The target is methylated-DNA--protein-cysteine methyltransferase from Halodesulfurarchaeum formicicum.

Target sequence: MPGAGIYARKVASLDRFVQIGVANRRVISLSVPETPDPSAKADHEILDWIEGYLDGEYTDVTEIDVGLTVPTDQRAVLERVREIPYGEQFPLDRLVAHTPGLDPAEEADLETARTALAENPVPILIPDHRVTDSDGNAPPAIRRTLRRIEGLD

Starting minibinder sequence: SEEEVVSEEDLEIMMIILERLAPIYYMALIREAEGEEEEEEEEFGGFTIEQLEDKLAELMKKLGISPIELVKIMAEYEKNQ

Here is the predicted structure of the unmutated complex.
């Protein structure tokens, strides 16, 4: 049976917990706190997948389903981010150019994309670290680690 | 602004939206597990899934509810079904 819940595991390579909120077998939230939510349970197969990704074993984030609780225009941006291949990177204007319904010549659309990245509810699985002129929504040290794992610098 | 004030009405509206979305998402998961493909823009009560999701996102921002808090709300809802 599907079940909503919070799961967290300390990941040595990050020196942080990876914490996911799961509902309907989709990841709704991902964060990397120093201390997990008190209600977090220890084990989930998705946490196994994330550790494999951090070890370079898995590269295709689309193997994990996400559920996006963001406005439609922001959702379109984040879905496009998931299509950036492992080890590749896009600047913000190119990301917008590849997002249906948005135009990089429109400042409002660039701002929509900046907001989508800054408020990304599922970092790592929505790999905002692959967008070069945005900080994304993970701590800077974590972003640097993700980029190094993928050979991005 | 008054839009930043939590109200019982906004919370009730959010719960109604979640009640409409939960079975849709559950059926979509079953269909994917069985190898079926489905359109994402089904309508329920005159609203598309996309419209319901947009309203949910709006209410979450208005109520100050983070995605992790939404998961907790959904977990409690599932326990009471």
């Amino acid at each position: 049976m599907p079940g909503a819940g919070i799961y967290a595991r300390k990941v040595a390579s990050l020196d942080r917990f990876v914490q996911i909120g799961v509902a309907n077998r989709r990841v709704i939230s991902l964060s990397v706190p120093e201390t997990p939510d008190p209600s977090a349970k220890a084990d989930h197969e998705i946490l196994d997948w994330i550790e494999g990704y951090l070890d370079g074993e898995y590269t295709d984030v689309t193997e994990i389903d996400v559920g996006l609780t963001v406005p439609t225009d922001q959702r379109a941006v984040l879905e496009r981010v998931r299509e950036i291949p492992y080890g590749e990177q896009f600047p913000l204007d190119r990301l917008v150019a590849h997002t249906p319904g948005l135009d990089p010549a429109e400042e409002a659309d660039l701002e929509t994309a900046r907001t989508a990245l800054a408020e990304n509810p599922v970092p790592i699985l929505i790999p905002d670290h692959r967008v070069t002129d945005s900080d994304g929504n993970a701590p800077p040290a974590i972003r640097r680690t993700l980029r190094r794992i993928e050979g991005l610098d | 602004s008054e839009e930043e004030v939590v109200s019982e009405e906004d919370l009730e509206i959010m719960m109604i939206i979640l009640e409409r979305l939960a079975p849709i998402y559950y059926m979509a998961l079953i269909r994917e597990a069985e190898g079926e493909e489905e359109e994402e823009e089904e309508e329920f009560g005159g609203f598309t899934i996309e419209q319901l999701e947009d309203k949910l996102a709006e209410l979450m921002k208005k109520l100050g509810i983070s995605p992790i808090e939404l998961v907790k709300i959904m977990a409690e809802y599932e326990k009471n079904q």

All structures here are modeled, and each outcome is a prediction drawn from them, not a measurement.

The first design makes the edit E78D in the binder's third helix and ranks level with the starting sequence. Glu78 lies against target Ala4 and hydrogen-bonds to its backbone, while the shorter Asp78 does the same with target Met1. One backbone partner appears to substitute for another, and the starting sequence remains the parent sequence, on which further edits are made.

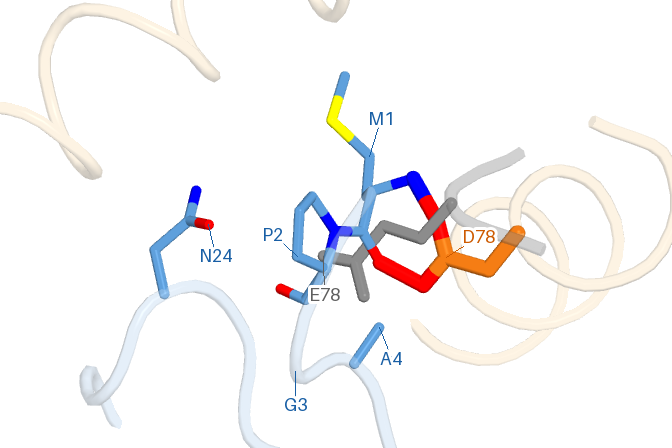
E78D beside target Met1, Gly3 and Ala4, with the old side chain in gray, the new one in orange and target residues in blue. In every panel, a dashed line is a polar contact in that particular model; a bond that most other predictions lack is treated as absent in the text.

With E50S, in the second helix, predicted binding is essentially unchanged. Glu50 rests on target Thr72 and forms a hydrogen bond with it, whereas Ser50 only grazes target Arg75. That bond seems dispensable, although a new contact between binder Tyr26 and target Met1 may compensate. The edit is not kept.

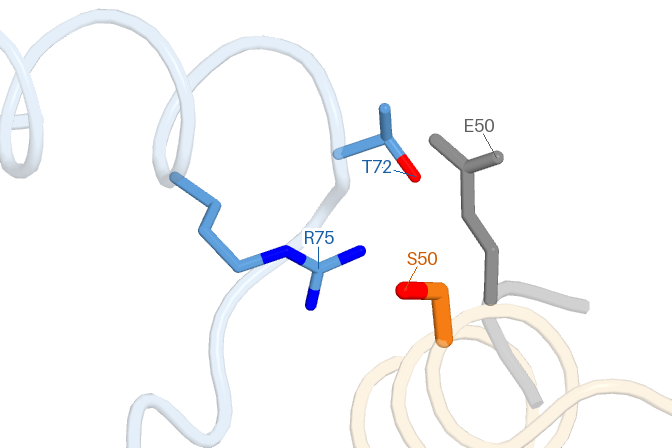
E50S with target Thr72 and Arg75.

M60L, also in the second helix, ranks alongside the parent sequence. Both side chains sit against target Thr69, which suggests that either medium-sized hydrophobic residue can cover it. Binder Pro67 loses its contact with target Ile28 at no evident cost. Met60 stays.

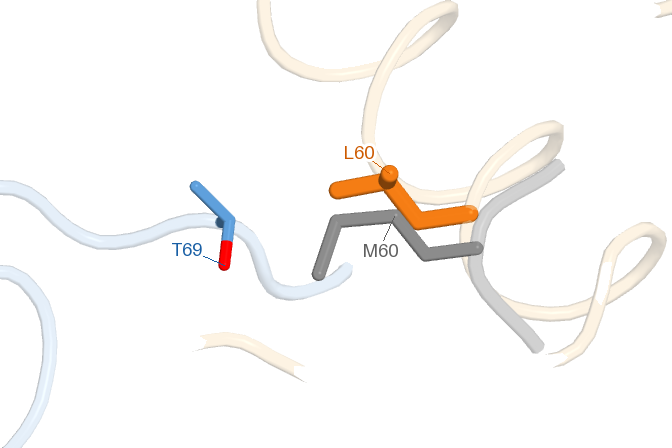
M60L next to target Thr69.

The design A57M+V71W ranks far lower. In the parent sequence, Ala57 on the second helix fits against target Val70 and Pro71, and Val71 on the third lies over target Gly5, Gly21 and Ile28. Glycines let a helix approach a strand closely, so there may be little room for added bulk. The edited binder cannot be placed reliably, however, and neither edit can be blamed alone. Both are dropped.

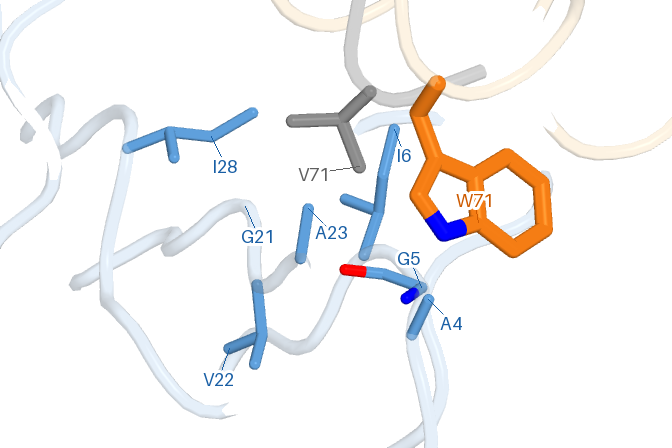
V71W among target residues including Gly5, Gly21 and Ile28.

Predicted binding is weaker with L56S, in the second helix. Leu56 only brushes target Thr69, and the position of the edited binder is uncertain, so the contacts do not explain the loss. Serine is small and a poorer helix former, and may support the binder's own fold less well. Leu56 is retained.

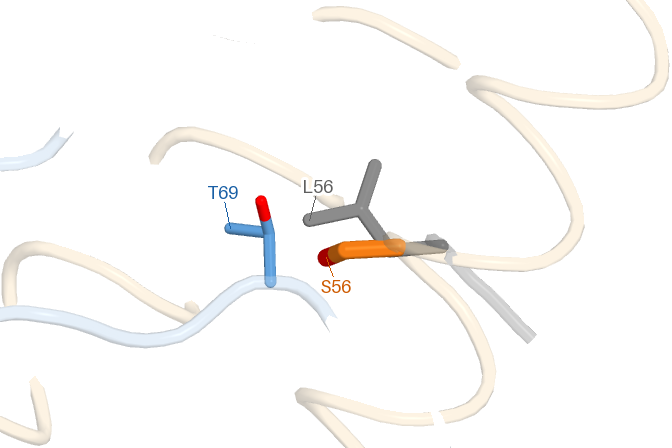
L56S near target Thr69.

L29F, in the first helix, leaves the ranking about where it is. Phe29 leans on target Arg25 just as Leu29 does, so the larger ring apparently finds nothing more to engage. The parent sequence is unchanged.

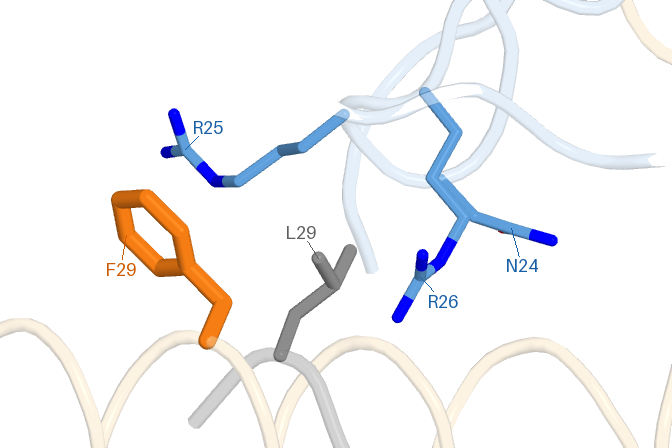
L29F with target Asn24, Arg25 and Arg26.

Combining edits in the first and second helices, E32D+K61H ranks much like the parent sequence. Glu32 sits near the similarly charged target Asp65, and Lys61 has only a glancing contact with target Glu119. Neither replacement touches the target consistently, and binder Asp54 no longer rests against target Thr72. Any relief from repulsion may be small or offset, and neither edit is kept.

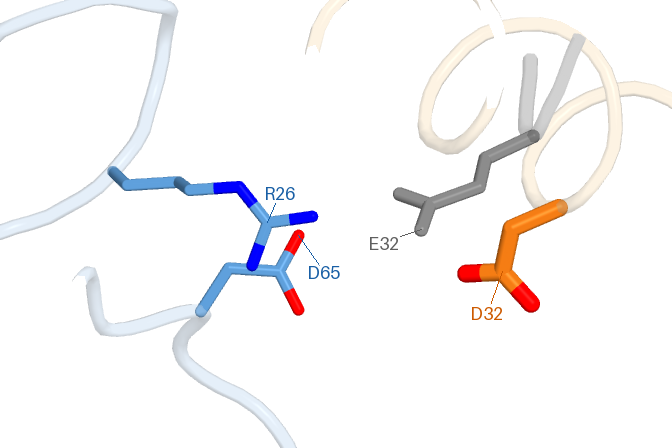
E32D with target Arg26 and Asp65.

Y25F+M60W ranks worse. Tyr25, on the first helix, lies against target Asn24, and Met60 covers target Thr69. The edits remove a hydroxyl from one site and put a bulky ring at the other, and no dependable bound arrangement emerges. Since leucine is tolerated at binder position 60, crowding by tryptophan is plausible, but the missing hydroxyl could also matter. Both edits are set aside.

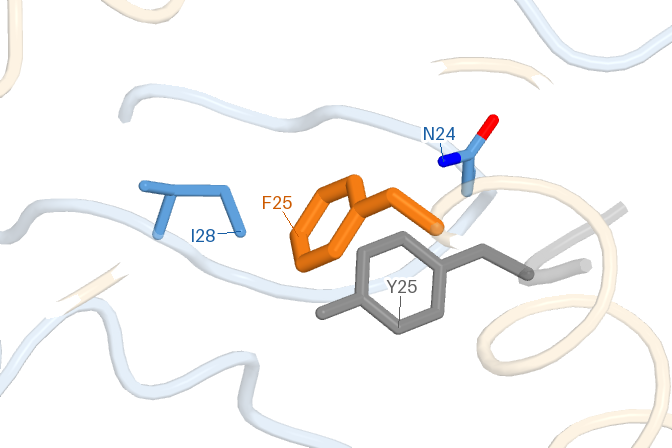
Y25F, with the variant laid onto the earlier design's pose, near target Asn24 and Ile28.

For L56Q, predicted binding stays about the same. Gln56 skims target Thr69 as leucine does, while the salt bridge from binder Asp54 to target Arg75 disappears. Read alongside L56S, this suggests that side-chain length or helix preference matters more here than hydrophobicity. The edit is not carried forward.

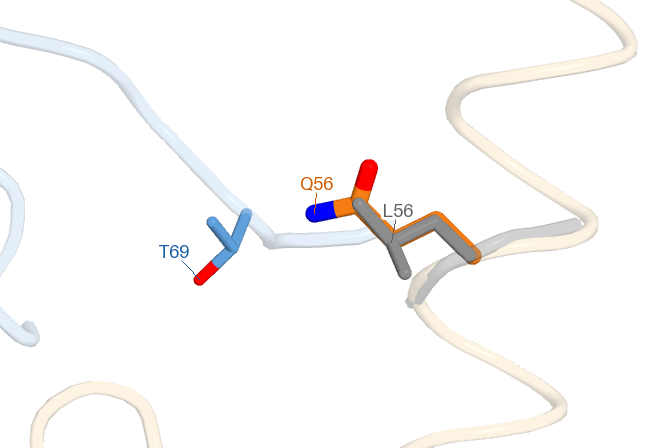
L56Q near target Thr69.

The design D54S+I68L, with edits in the second and third helices, ranks higher. Asp54 hydrogen-bonds to the side chain and backbone of target Thr72 and pairs with target Arg75. Ser54 gives up the salt bridge, but keeps a bond to target Thr72 and adds one to the backbone of target Val70. Binder Ile68 touches target Ile6 and Ser29, and its leucine replacement keeps the Ile6 contact in this model.

Nearby contacts also shift: binder Glu50 meets target Arg75, binder Glu53 meets target Leu68, and binder Ala57 trades target Pro71 for Thr69. The smaller serine may let the second helix settle along this target loop, though neither edit is tested alone. This design becomes the parent sequence.

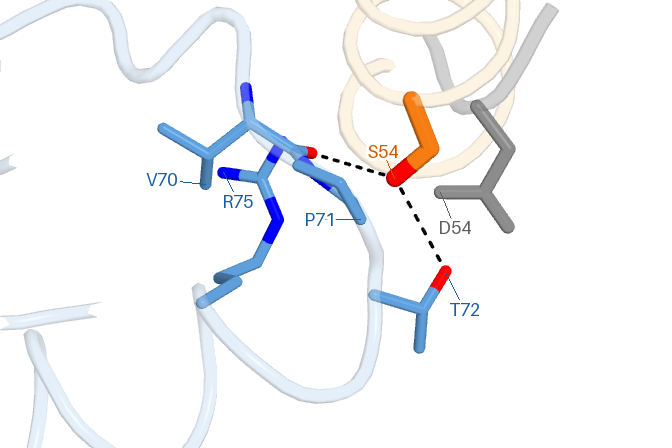
D54S with target Val70, Pro71, Thr72 and Arg75.

E53Q, in the second helix, makes predicted binding far stronger. Glu53 lies against target Gly67 and Leu68 and forms a salt bridge with target Arg75. Gln53 instead hydrogen-bonds to the backbone of target Leu68 and rests on that residue and Thr69. An amide can donate a hydrogen bond to a backbone carbonyl, which a carboxylate cannot, and this probably suits the loop better.

The first helix changes its contacts too. Binder Tyr25 reaches target Thr69, and binder Tyr26 settles on target Ala4 and bonds to its backbone. Binder Glu32 is no longer close to target Asp65, while binder Leu29 and Ala57 lose target Arg25 and Thr69, respectively. Part of the gain may come from this wider adjustment. E53Q joins the parent sequence.

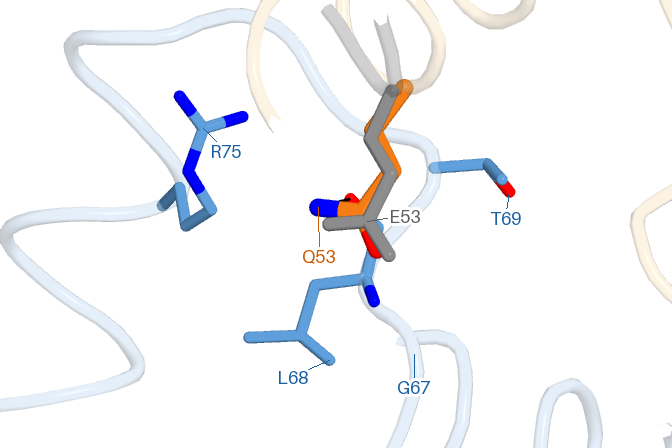
E53Q with target Gly67, Leu68, Thr69 and Arg75.

K61W ranks on a par with the new parent sequence. Lys61 now forms a salt bridge with target Glu119, and Trp61 gives it up without finding a lasting partner. The bridge therefore seems to contribute little. Lys61 stays.

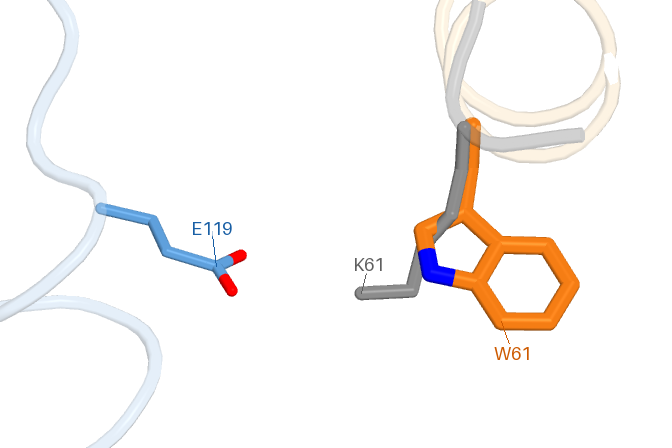
K61W near target Glu119.

E32V+K61W ranks far worse. In the parent sequence, Glu32 pairs with target Arg26 and Lys61 with target Glu119, and neither replacement holds a contact. Binder Tyr25 also leaves target Thr69, and binder Tyr26 leaves target Ala4, which binder Glu78 now touches. Because K61W alone is neutral, the loss points to E32V, at least alongside Trp61. The charge pair with target Arg26 may help hold the first helix in place. The earlier tolerance of E32D fits this, as that edit keeps the charge and precedes the bridge. Neither edit is adopted.

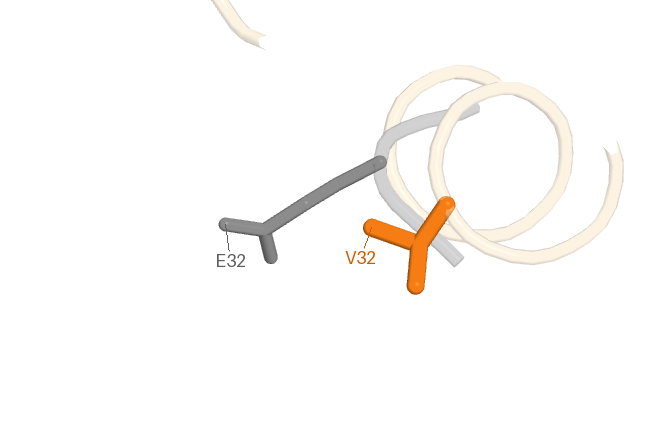
E32V, with the old binder laid onto the new pose and no target residue close enough to draw.

Predicted binding is much weaker for I30K+A75I. Ile30, on the first helix, rests on target Asn24, a contact Lys30 does not maintain. On the third helix, Ala75 touches target Ala4, while Ile75 spreads across target Ala4, Gly5 and Ile6. Binder Tyr26 loses its hold on target Ala4, and binder Tyr25 moves from target Thr69 to Arg26. The larger isoleucine may displace the first helix, or losing Ile30 may release it, and the pair cannot separate these explanations. Both edits are discarded.

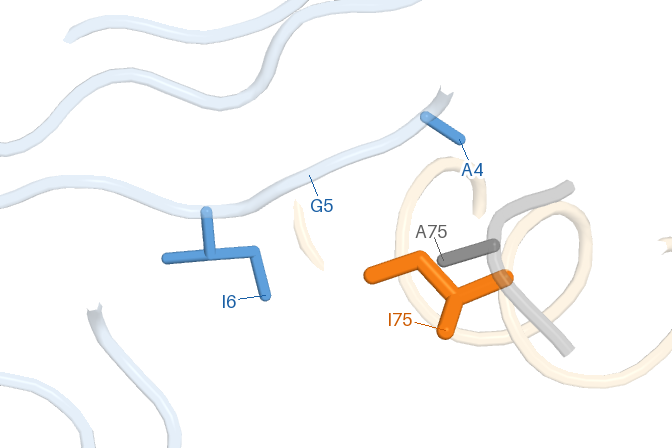
A75I against target Ala4, Gly5 and Ile6.

The design A57G+M74A ranks much lower. Ala57 fits against target Val70, and Met74, on the third helix, against target Ala23. Their smaller replacements make only faint contacts, and binder Tyr26 loses both target Ala4 and Ala23. A new hydrogen bond from binder Gln53 to target Arg75 does not make up the difference. Lost nonpolar contact at either site could be responsible, and glycine may also loosen the second helix. The parent sequence stands.

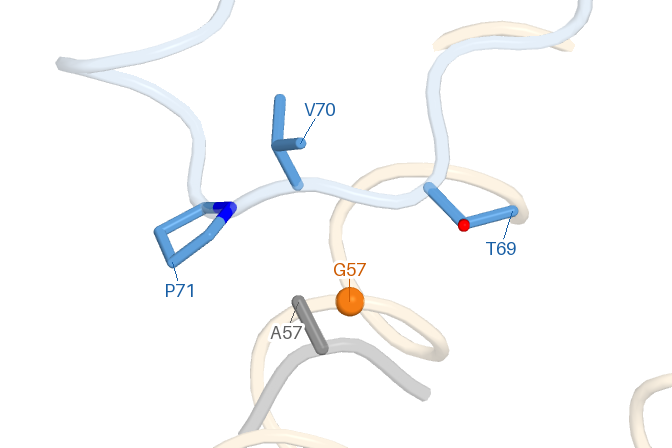
A57G beside target Thr69, Val70 and Pro71.

With K55L, in the second helix, the ranking holds steady. Neither lysine nor leucine has a persistent target contact here, which probably explains why removing the charge matters so little. The edit is not retained.

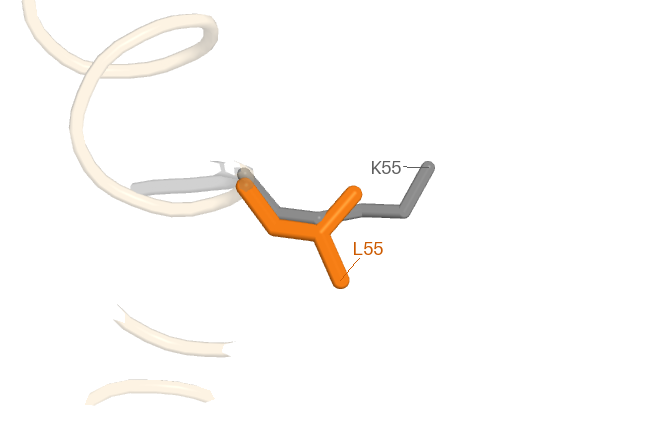
K55L, with no target residue near enough to be drawn.

L70Y, in the third helix, ranks far worse than the parent sequence. Tyr70 still touches target Thr69, as Leu70 does, but binder Tyr25 loses that same residue. Binder Tyr26 also comes away from target Ala4, which binder Glu78 now contacts. The larger, more polar ring may compete with Tyr25 for space and unsettle the first helix. Leu70 is kept.

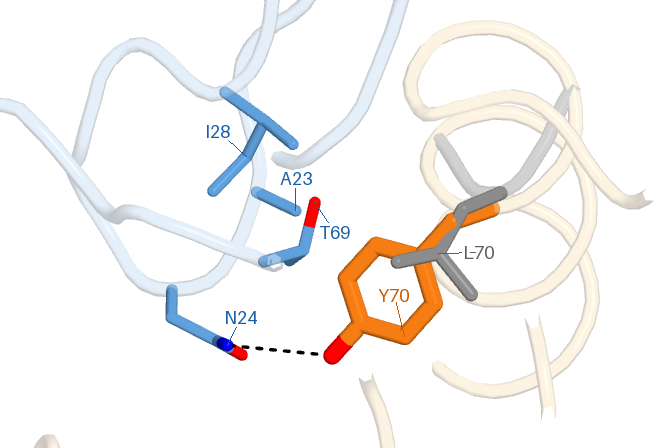
L70Y with target Ala23, Asn24, Ile28 and Thr69.

The best design overall carries E53Q+D54S+I68L. It ranks far higher than the starting sequence, and its interface is predicted with confidence.

Final sequence: SEEEVVSEEDLEIMMIILERLAPIYYMALIREAEGEEEEEEEEFGGFTIEQLQSKLAELMKKLGISPLELVKIMAEYEKNQ

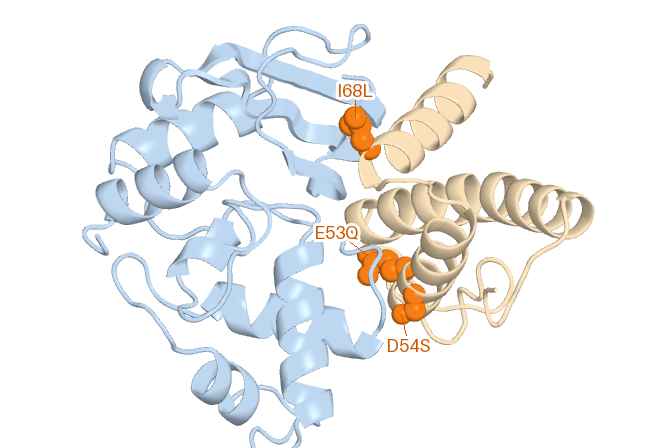
The whole final complex, with the target in pale blue, the binder in pale orange and side chains that differ from the start as orange spheres.

The predictions favor a binder that meets the target's Leu68 to Thr72 stretch with neutral hydrogen-bonding side chains. Glutamine at binder position 53, bonded to the backbone of target Leu68, has the clearest support. Binder Ser54, which bonds to target Thr72 and Arg75 in the final model, and binder Leu68, which lies on target Ile6 and Ser29, are supported only as a pair.

Around these, the models favor nonpolar side chains of closely matched size. Binder Ala57, Met60 and Leu70 cover target Thr69 and Val70, while binder Val71, Met74 and Ala75 lie on the target strands that carry Ala4, Gly5, Gly21, Ala23 and Ile28. Tyrosine at binder position 70 is disfavored. So, on the evidence of paired edits only, are extra bulk at 57, 60, 71 or 75 and trimming at 57 or 74. Position 56 accepts leucine or glutamine, but serine is best avoided.

On the first helix, the predictions favor an acidic residue at position 32 facing target Arg26, with binder Tyr25 on target Thr69 and binder Tyr26 bonded to the backbone of target Ala4. Every design that ranks far lower after E53Q loses that Tyr26 contact without editing the residue itself, so it is worth checking after any edit. Binder positions 29, 50, 55, 61 and 78 tolerate the single edits tried, with no gain in predicted binding.